The target is a nitroreductase.

Target sequence: MAEQKNDEFIEPSPEEIVLFTKEHVSQMEQSDGDDVWLLAGMDHVLVHTVGRKSGRMHKVALPFWADENGHRVVVGSFAGAAKHPSWFVNLSDRRANPQLLVRVQHATYWSVPEILEGDEYTKTWSALTADRAYYANYQTRTDRQIPLIRLPETSVIASRG

Starting minibinder sequence: MSKKERLEEIIIILERQFKRYVKKNPGDFSKEEVKAILDAFDNLLKRVEGNSSDFLSITISEITSLISLKFPGKSLFLFFQ

In silico complex, binder last:
């Protein structure tokens, strides 16, 4: 596998990642175009979560990966940062986030997120990193296990107008 | 932070990452390619720093595509979670 031996690509700070996703979300809200939703050859999703303490809606633009069954998986890598990304922390609070409002390029749907564990995690991580090797590099930079979250379509909502 | 300031900062960050990559991997880009890519980043910055609303037309894909041809699936992933 082509390994990420290239350490001169320094992971962006959490603040830089948040800056990028804020702009990406802004553009997703203004356009249904491939240039926003199929960025760098990867399909993306716009995920809404609710902050447990604030009650505020938070938005994040994430690439998704289709597993062997065609289900969308998002990765809480945060570019290998030591802490989990806030959207993962939020969705883990099932009282505040019993389901998530998820948008793909041409549809909006409710999703009850599935945090992968055990053998399912191991199988999915292996397939993911075989396809997108940089996630393995991110894992080497942190002691936390990078979470994998499936976002199934629980119910479909009308397209964004 | 305004959208204009956010775009400017994103462009600067990506240009810095590109420069760092080239320094560590001098054979991956020709000098002509490096100059062309740096000139393209500079032109994007001029569109953002101008006194017009031209920056509103700058897509995230436009910014990221400057280096994606040489790094399928690699360099831009530093910003993706």

All structures and binding outcomes described here are computed predictions, not laboratory measurements.

## Variant 1: I58Y+F79W

In the binder's loops, I58 hydrogen-bonds through its backbone to target Q27, and F79 rests against target P12 and F20. Do larger aromatic side chains help?

Result: The variant underperforms in silico, so the starting design remains the parent. W79 trades its nonpolar contacts for a backbone hydrogen bond to target Y138. Binder positions 58 and 60 lose their bonds to target Q27, although S57 gains one. The added bulk may fit poorly.

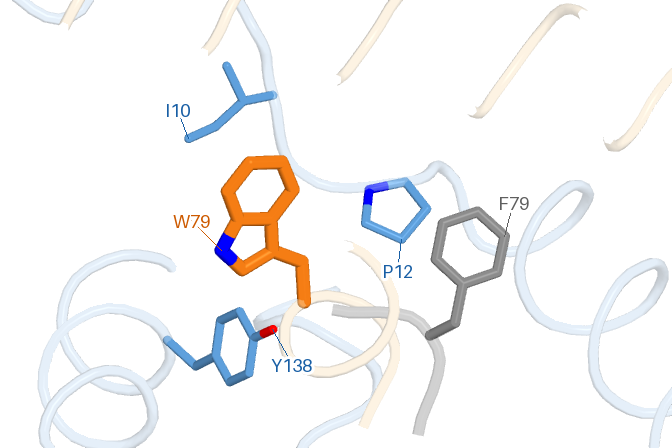
F79W near target I10, P12 and Y138, with the old binder overlaid on the new pose (old side chain gray, new orange, target blue). Each close-up shows one of several predicted models, with close polar atoms joined by dashes; the discussion ignores those that don't recur across predictions.

## Variant 2: K24S+L78I

Binder K24, in helix 1, grazes target N6, while loop residue L78 lies against target E11 and P12. What follows from shortening one and reshaping the other?

Result: Predicted affinity is essentially unchanged, and the parent stays. S24 hydrogen-bonds to the backbone of target E8. I78 moves to target A40, while binder F80 loses target A40 and M42, so gains and losses may cancel.

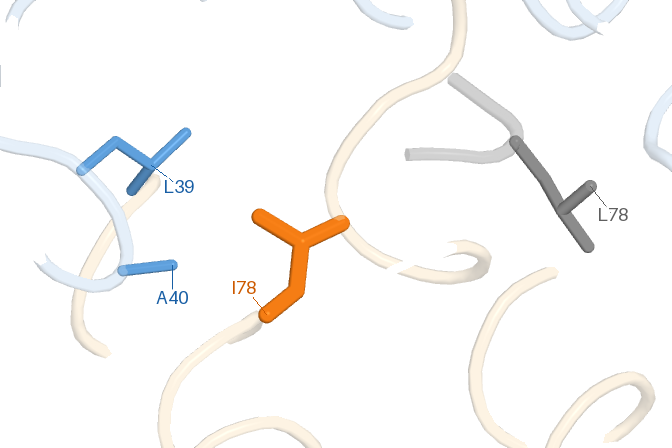
L78I near target L39 and A40, with the old binder overlaid on the new pose.

## Variant 3: E9P+F77S

In binder helix 1, E9 touches target L19. Loop residue F77 contacts target M42 and Y134, with a backbone bond to Y138. How do proline and serine fare?

Result: Predicted affinity decreases. P9 still touches target L19, but S77 keeps only the backbone bond. Either losing the ring's nonpolar contacts or straining the helix with proline could be responsible.

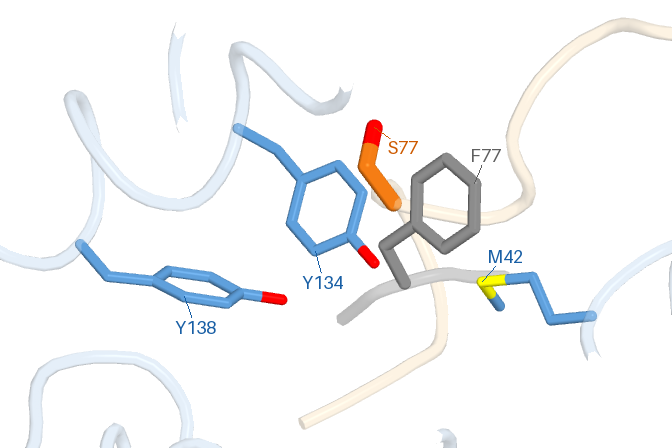
F77S beside target M42, Y134 and Y138.

## Variant 4: Q17N+I60L

Binder Q17, in helix 1, brushes target I10 and P12. In helix 3, I60 sits among target F20, E23, H24 and L39, its backbone bonded to Q27. Do two conservative replacements matter?

Result: The variant comes out far ahead in the prediction and becomes the parent. N17 settles against target I10, L60 keeps the same partners, and binder Q81 gains a hydrogen bond to the backbone of target A61. Leucine may suit the helix and its largely nonpolar site better, but neither replacement can be credited alone.

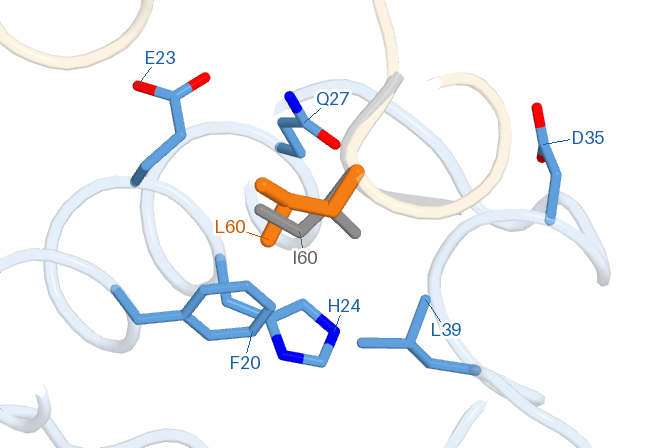
I60L among target F20, E23, H24, Q27 and L39.

## Variant 5: I58V+Q81Y

The backbone of binder I58 bonds to target Q27, and the terminal Q81 hydrogen-bonds to target A61 and S77. What do valine and tyrosine bring?

Result: This pair underperforms the parent in silico. V58 keeps its bond. Y81 spreads over target I17, T21, A61, L62 and P63 but loses the A61 hydrogen bond, and binder N17 leaves target I10. A specific polar bond may be worth more here than broader contact.

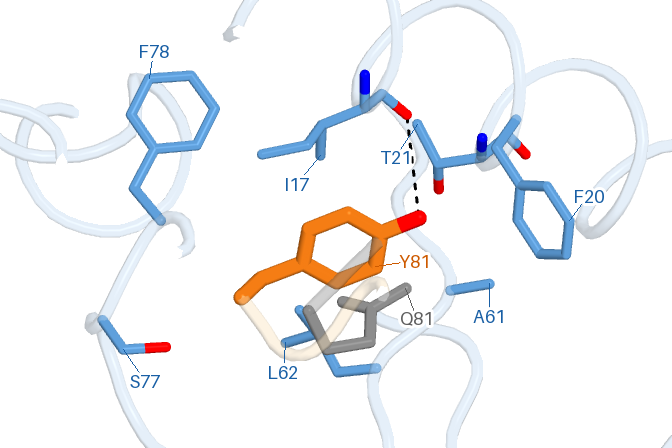
Q81Y near target I17, T21, A61, L62 and S77.

## Variant 6: L76V+F79L

In the binder's tail, L76 touches target E8, while F79 meets target F9 and makes a backbone bond to Y138. What happens when both shrink?

Result: The prediction is about level, and the parent is kept. V76 has no stable partner, and binder Q81 loses its bond to target A61. L79 moves against target F20, which may compensate.

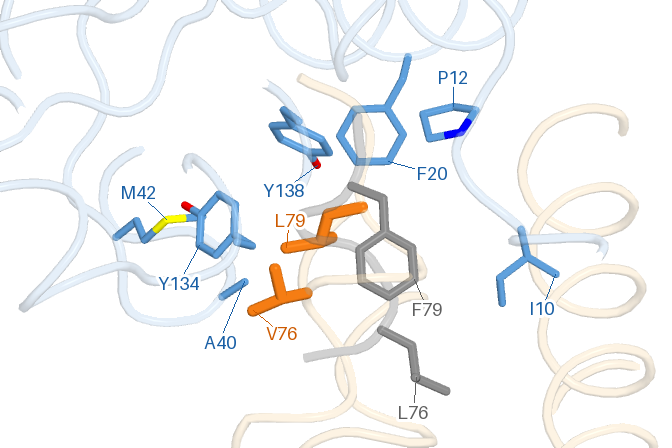
F79L and L76V with target I10, P12, F20, Y134 and Y138.

## Variant 7: L76V+F80L

Binder L76 touches target E8, and F80 leans on target F20. Does trimming this pair change anything?

Result: Predicted affinity increases, and both replacements join Q17N+I60L in the new parent. V76 again lacks a stable contact. L80 meets target F9 and Y134 and bonds through its backbone to Y138, while binder F79 gains target I17. The tail appears to find a better arrangement, though F80L is not tested alone.

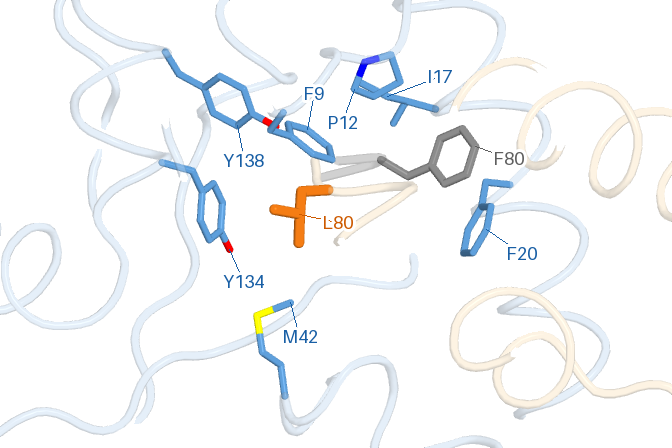
F80L among target F9, I17, F20, Y134 and Y138.

## Variant 8: K74D+L78P

Neither K74 nor L78 in the binder's tail now holds a lasting target contact. How does a charge reversal plus a proline fare?

Result: The variant falls far behind in the prediction. P78 reaches target P12 and F78, but the binder shifts, separating its T64 from target F20 and breaking the bond from L80 to target Y138. Residues without contacts may still set the tail's shape.

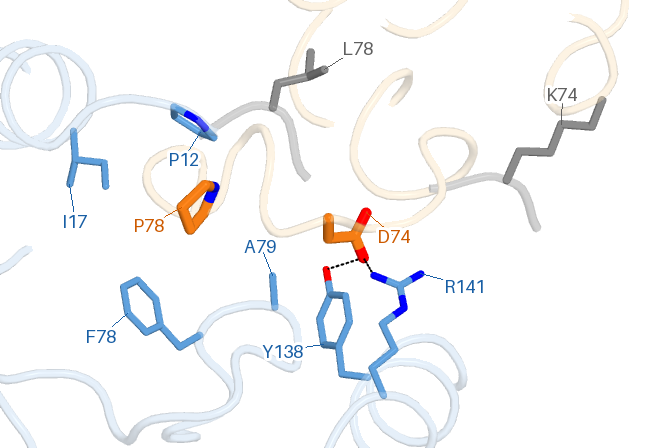
K74D and L78P near target P12, F78, A79 and Y138, with the old binder overlaid on the new pose.

## Variant 9: K24R+P72Y

Binder K24 only skims target I10, and loop residue P72 has no consistent partner. What do larger side chains do here?

Result: Predicted affinity decreases sharply. Neither new residue gains a contact, and binder T64 loses target F20. The contacts explain little of so large a drop; perhaps proline helps hold the loop in shape.

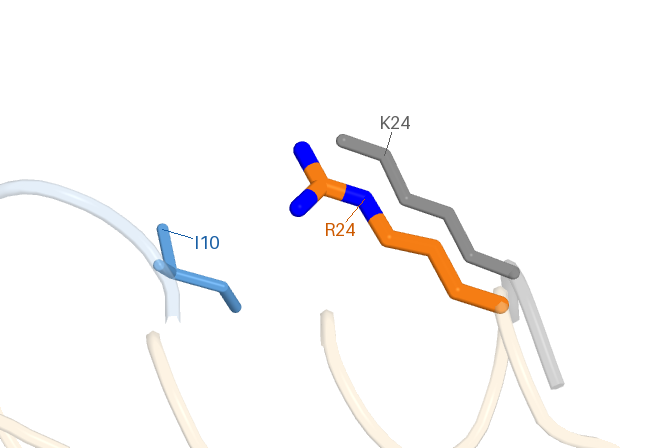
K24R beside target I10.

## Variant 10: R20K+F79L

In binder helix 1, R20 lies against target I10, while F79 now covers target P12, I17 and F20. Can lysine and leucine stand in?

Result: The parent outperforms this variant in silico. K20 keeps its contact, but L79 reaches only target F20. F79L was tolerated in variant 6, so the ring may matter more once binder position 80 is leucine, though R20K could also contribute.

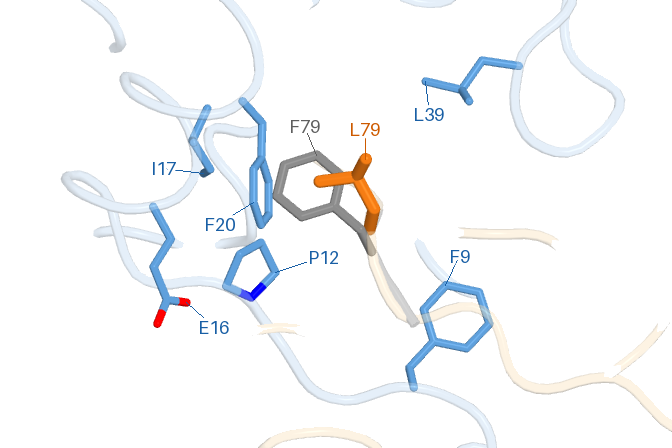
F79L near target P12, I17 and F20.

## Variant 11: K24R+L78P

Binder K24 has only a glancing contact with target I10, and L78 has no settled partner. How do arginine and proline work together?

Result: The combination comes out behind in the prediction. R24 forms a salt bridge with target E8, but P78 merely brushes target I10, E11 and P12, and the binder moves. The movement echoes variant 8, suggesting that proline distorts the tail.

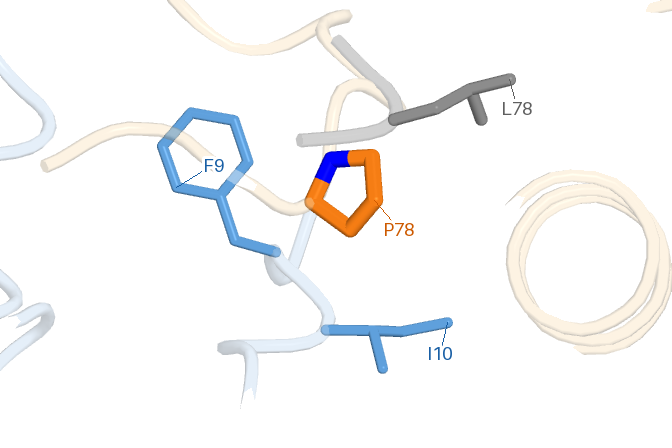
L78P near target F9 and I10.

## Variant 12: R6L+F79L

In binder helix 1, R6 touches target L19 and the like-charged K22 and forms a salt bridge with E23. Binder F79 spans target P12, I17 and F20. Does leucine suit both sites?

Result: The variant underperforms heavily in silico. L6 contacts target L19, K22 and E23 without the salt bridge, and L79 retains only target F20. Relief from charge repulsion probably fails to repay these losses.

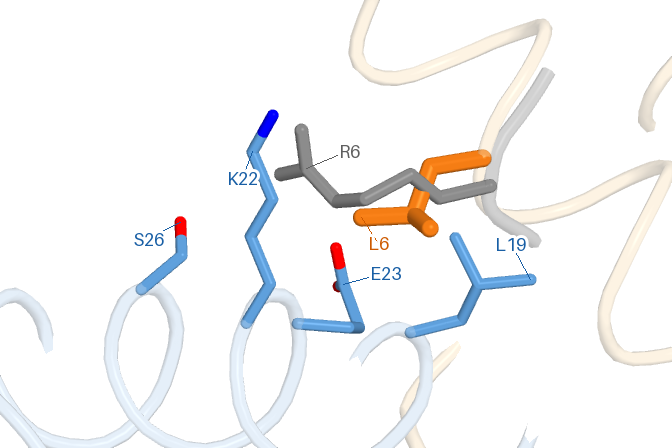
R6L beside target L19, K22, E23 and S26.

## Variant 13: R6L+L78P

Binder R6 pairs with target E23, whereas L78 makes no persistent contact. What if leucine in the helix accompanies proline in the tail?

Result: Predicted affinity decreases greatly. The binder cannot be placed reliably, so there are no new contacts to interpret. Losing the salt bridge while constraining the tail is a possible cause.

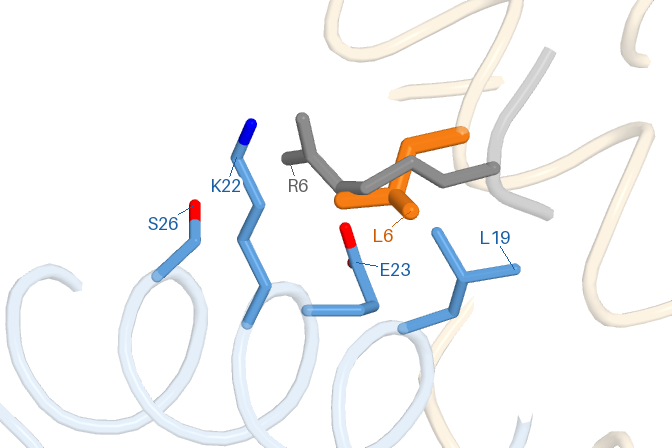
R6L with target L19, K22, E23 and S26.

## Variant 14: R6L+K74D

Binder R6 sits near both target K22 and E23, and K74 has no regular partner. What comes of removing both positive charges?

Result: This variant trails far behind the parent in the prediction. L6 again makes contact without a salt bridge, and D74 grazes target Y134. The binder repositions, its F79 losing target I17 and its Q81 losing target P63. The R6L variants together suggest that the salt bridge matters, although none isolates it.

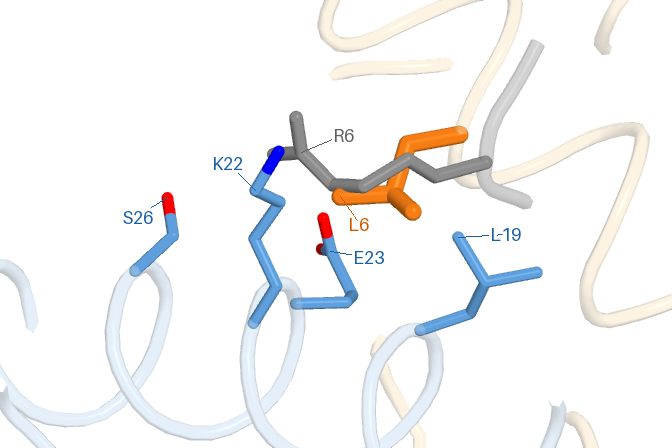
R6L near target L19, K22, E23 and S26.

## Variant 15: L7Q+K24Y

In binder helix 1, L7 rests against target E23, and K24 lightly touches target I10. How do an amide and an aromatic ring compare?

Result: The variant underperforms by a wide margin in silico. Q7 adds a hydrogen bond to target E23, but Y24 finds no stable partner. The binder shifts, taking its F79 off target P12 and I17 and its L80 off target Y134. These nonpolar losses likely outweigh the added hydrogen bonding.

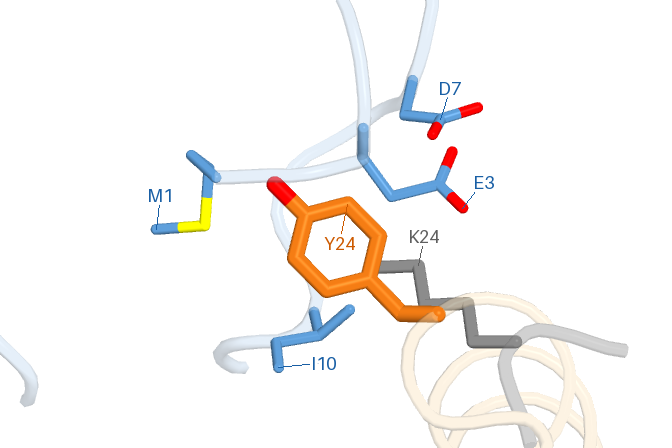
K24Y with target M1, E3, D7 and I10.

## Variant 16: T59N+L80V

Binder loop residue T59 skims target Q27 and D35. L80 contacts target F9 and Y134, with a backbone bond to Y138. What do asparagine and valine change?

Result: Predicted affinity decreases. N59 gains a hydrogen bond to target D35, while V80 keeps target Y134 and Y138 but loses F9. Valine may be too short to span the site.

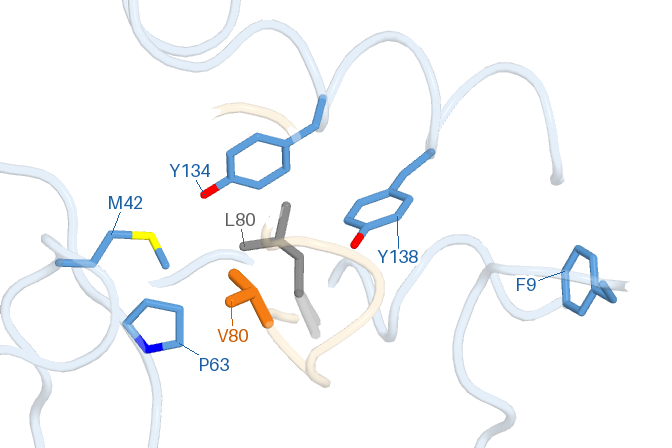
L80V among target F9, Y134 and Y138.

## Variant 17: N25E+L60N

Binder loop residue N25 brushes target E8, and L60 nestles among target F20, E23, H24 and L39. How do more polar side chains fare?

Result: The variant comes out far behind in the prediction, with no reliable placement on the target. Asparagine plausibly removes a hydrophobic anchor, and E25 may repel target E8.

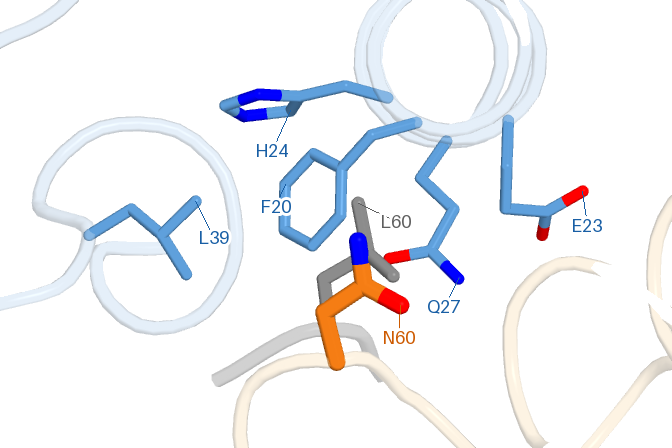
L60N near target F20, E23, H24 and L39, with the variant overlaid on the parent's pose.

## Variant 18: R16K+L60M

In binder helix 1, R16 forms a salt bridge with target E16, while L60 fills the site by target F20 and L39. Is keeping the charge of one and the hydrophobicity of the other enough?

Result: Predicted affinity decreases steeply. K16 loses the salt bridge. M60 keeps leucine's partners and adds contact with target Q27, but binder T64 leaves target F20. Lysine's shorter reach, methionine's different shape, or both may be responsible.

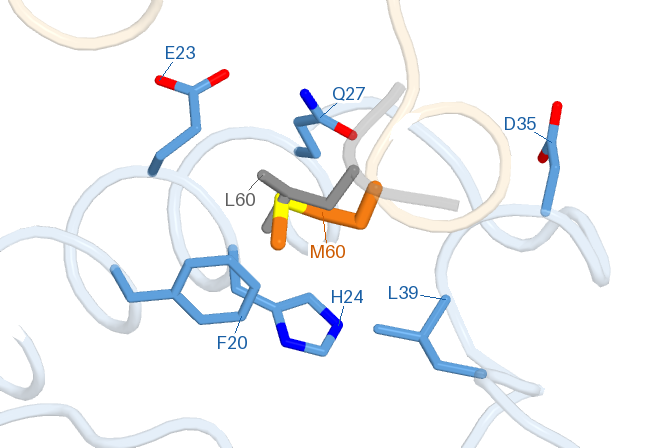
L60M among target F20, E23, H24, Q27 and L39.

## What this target wants

The best design is variant 7, which carries Q17N+I60L+L76V+F80L. It far outperforms the starting design in silico, and its interface is predicted with confidence.

Final sequence: MSKKERLEEIIIILERNFKRYVKKNPGDFSKEEVKAILDAFDNLLKRVEGNSSDFLSITLSEITSLISLKFPGKSVFLFLQ

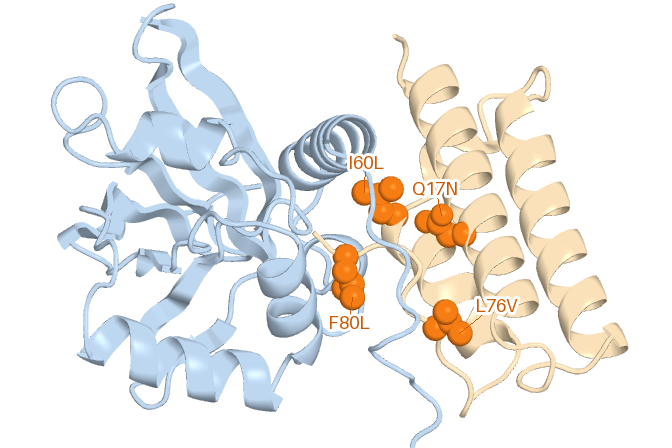
The final complex, with the target pale blue, the binder pale orange and the replaced side chains as orange spheres.

The predictions favor a nonpolar core around target F20, supplied by binder I10, L60, T64 and F79. Leucine is the favored residue at position 60, though here, as elsewhere, the preference is inferred from paired replacements. Along helix 1, they favor positive side chains that reach the target's acids: K3 and R6 for target E23, and R16 for target E16.

In the binder's tail, the favored arrangement has phenylalanine at 79 covering target P12, I17 and F20, leucine at 80 spanning target F9 and Y134, and glutamine at 81 bonding to the backbone of target A61.

The predictions argue against giving up the arginines at binder positions 6 and 16, making position 60 polar, or placing proline at 9 or 78. They also suggest caution with loop residues that lack target contacts, and with any new hydrogen bond that comes at the cost of the tail's nonpolar fit.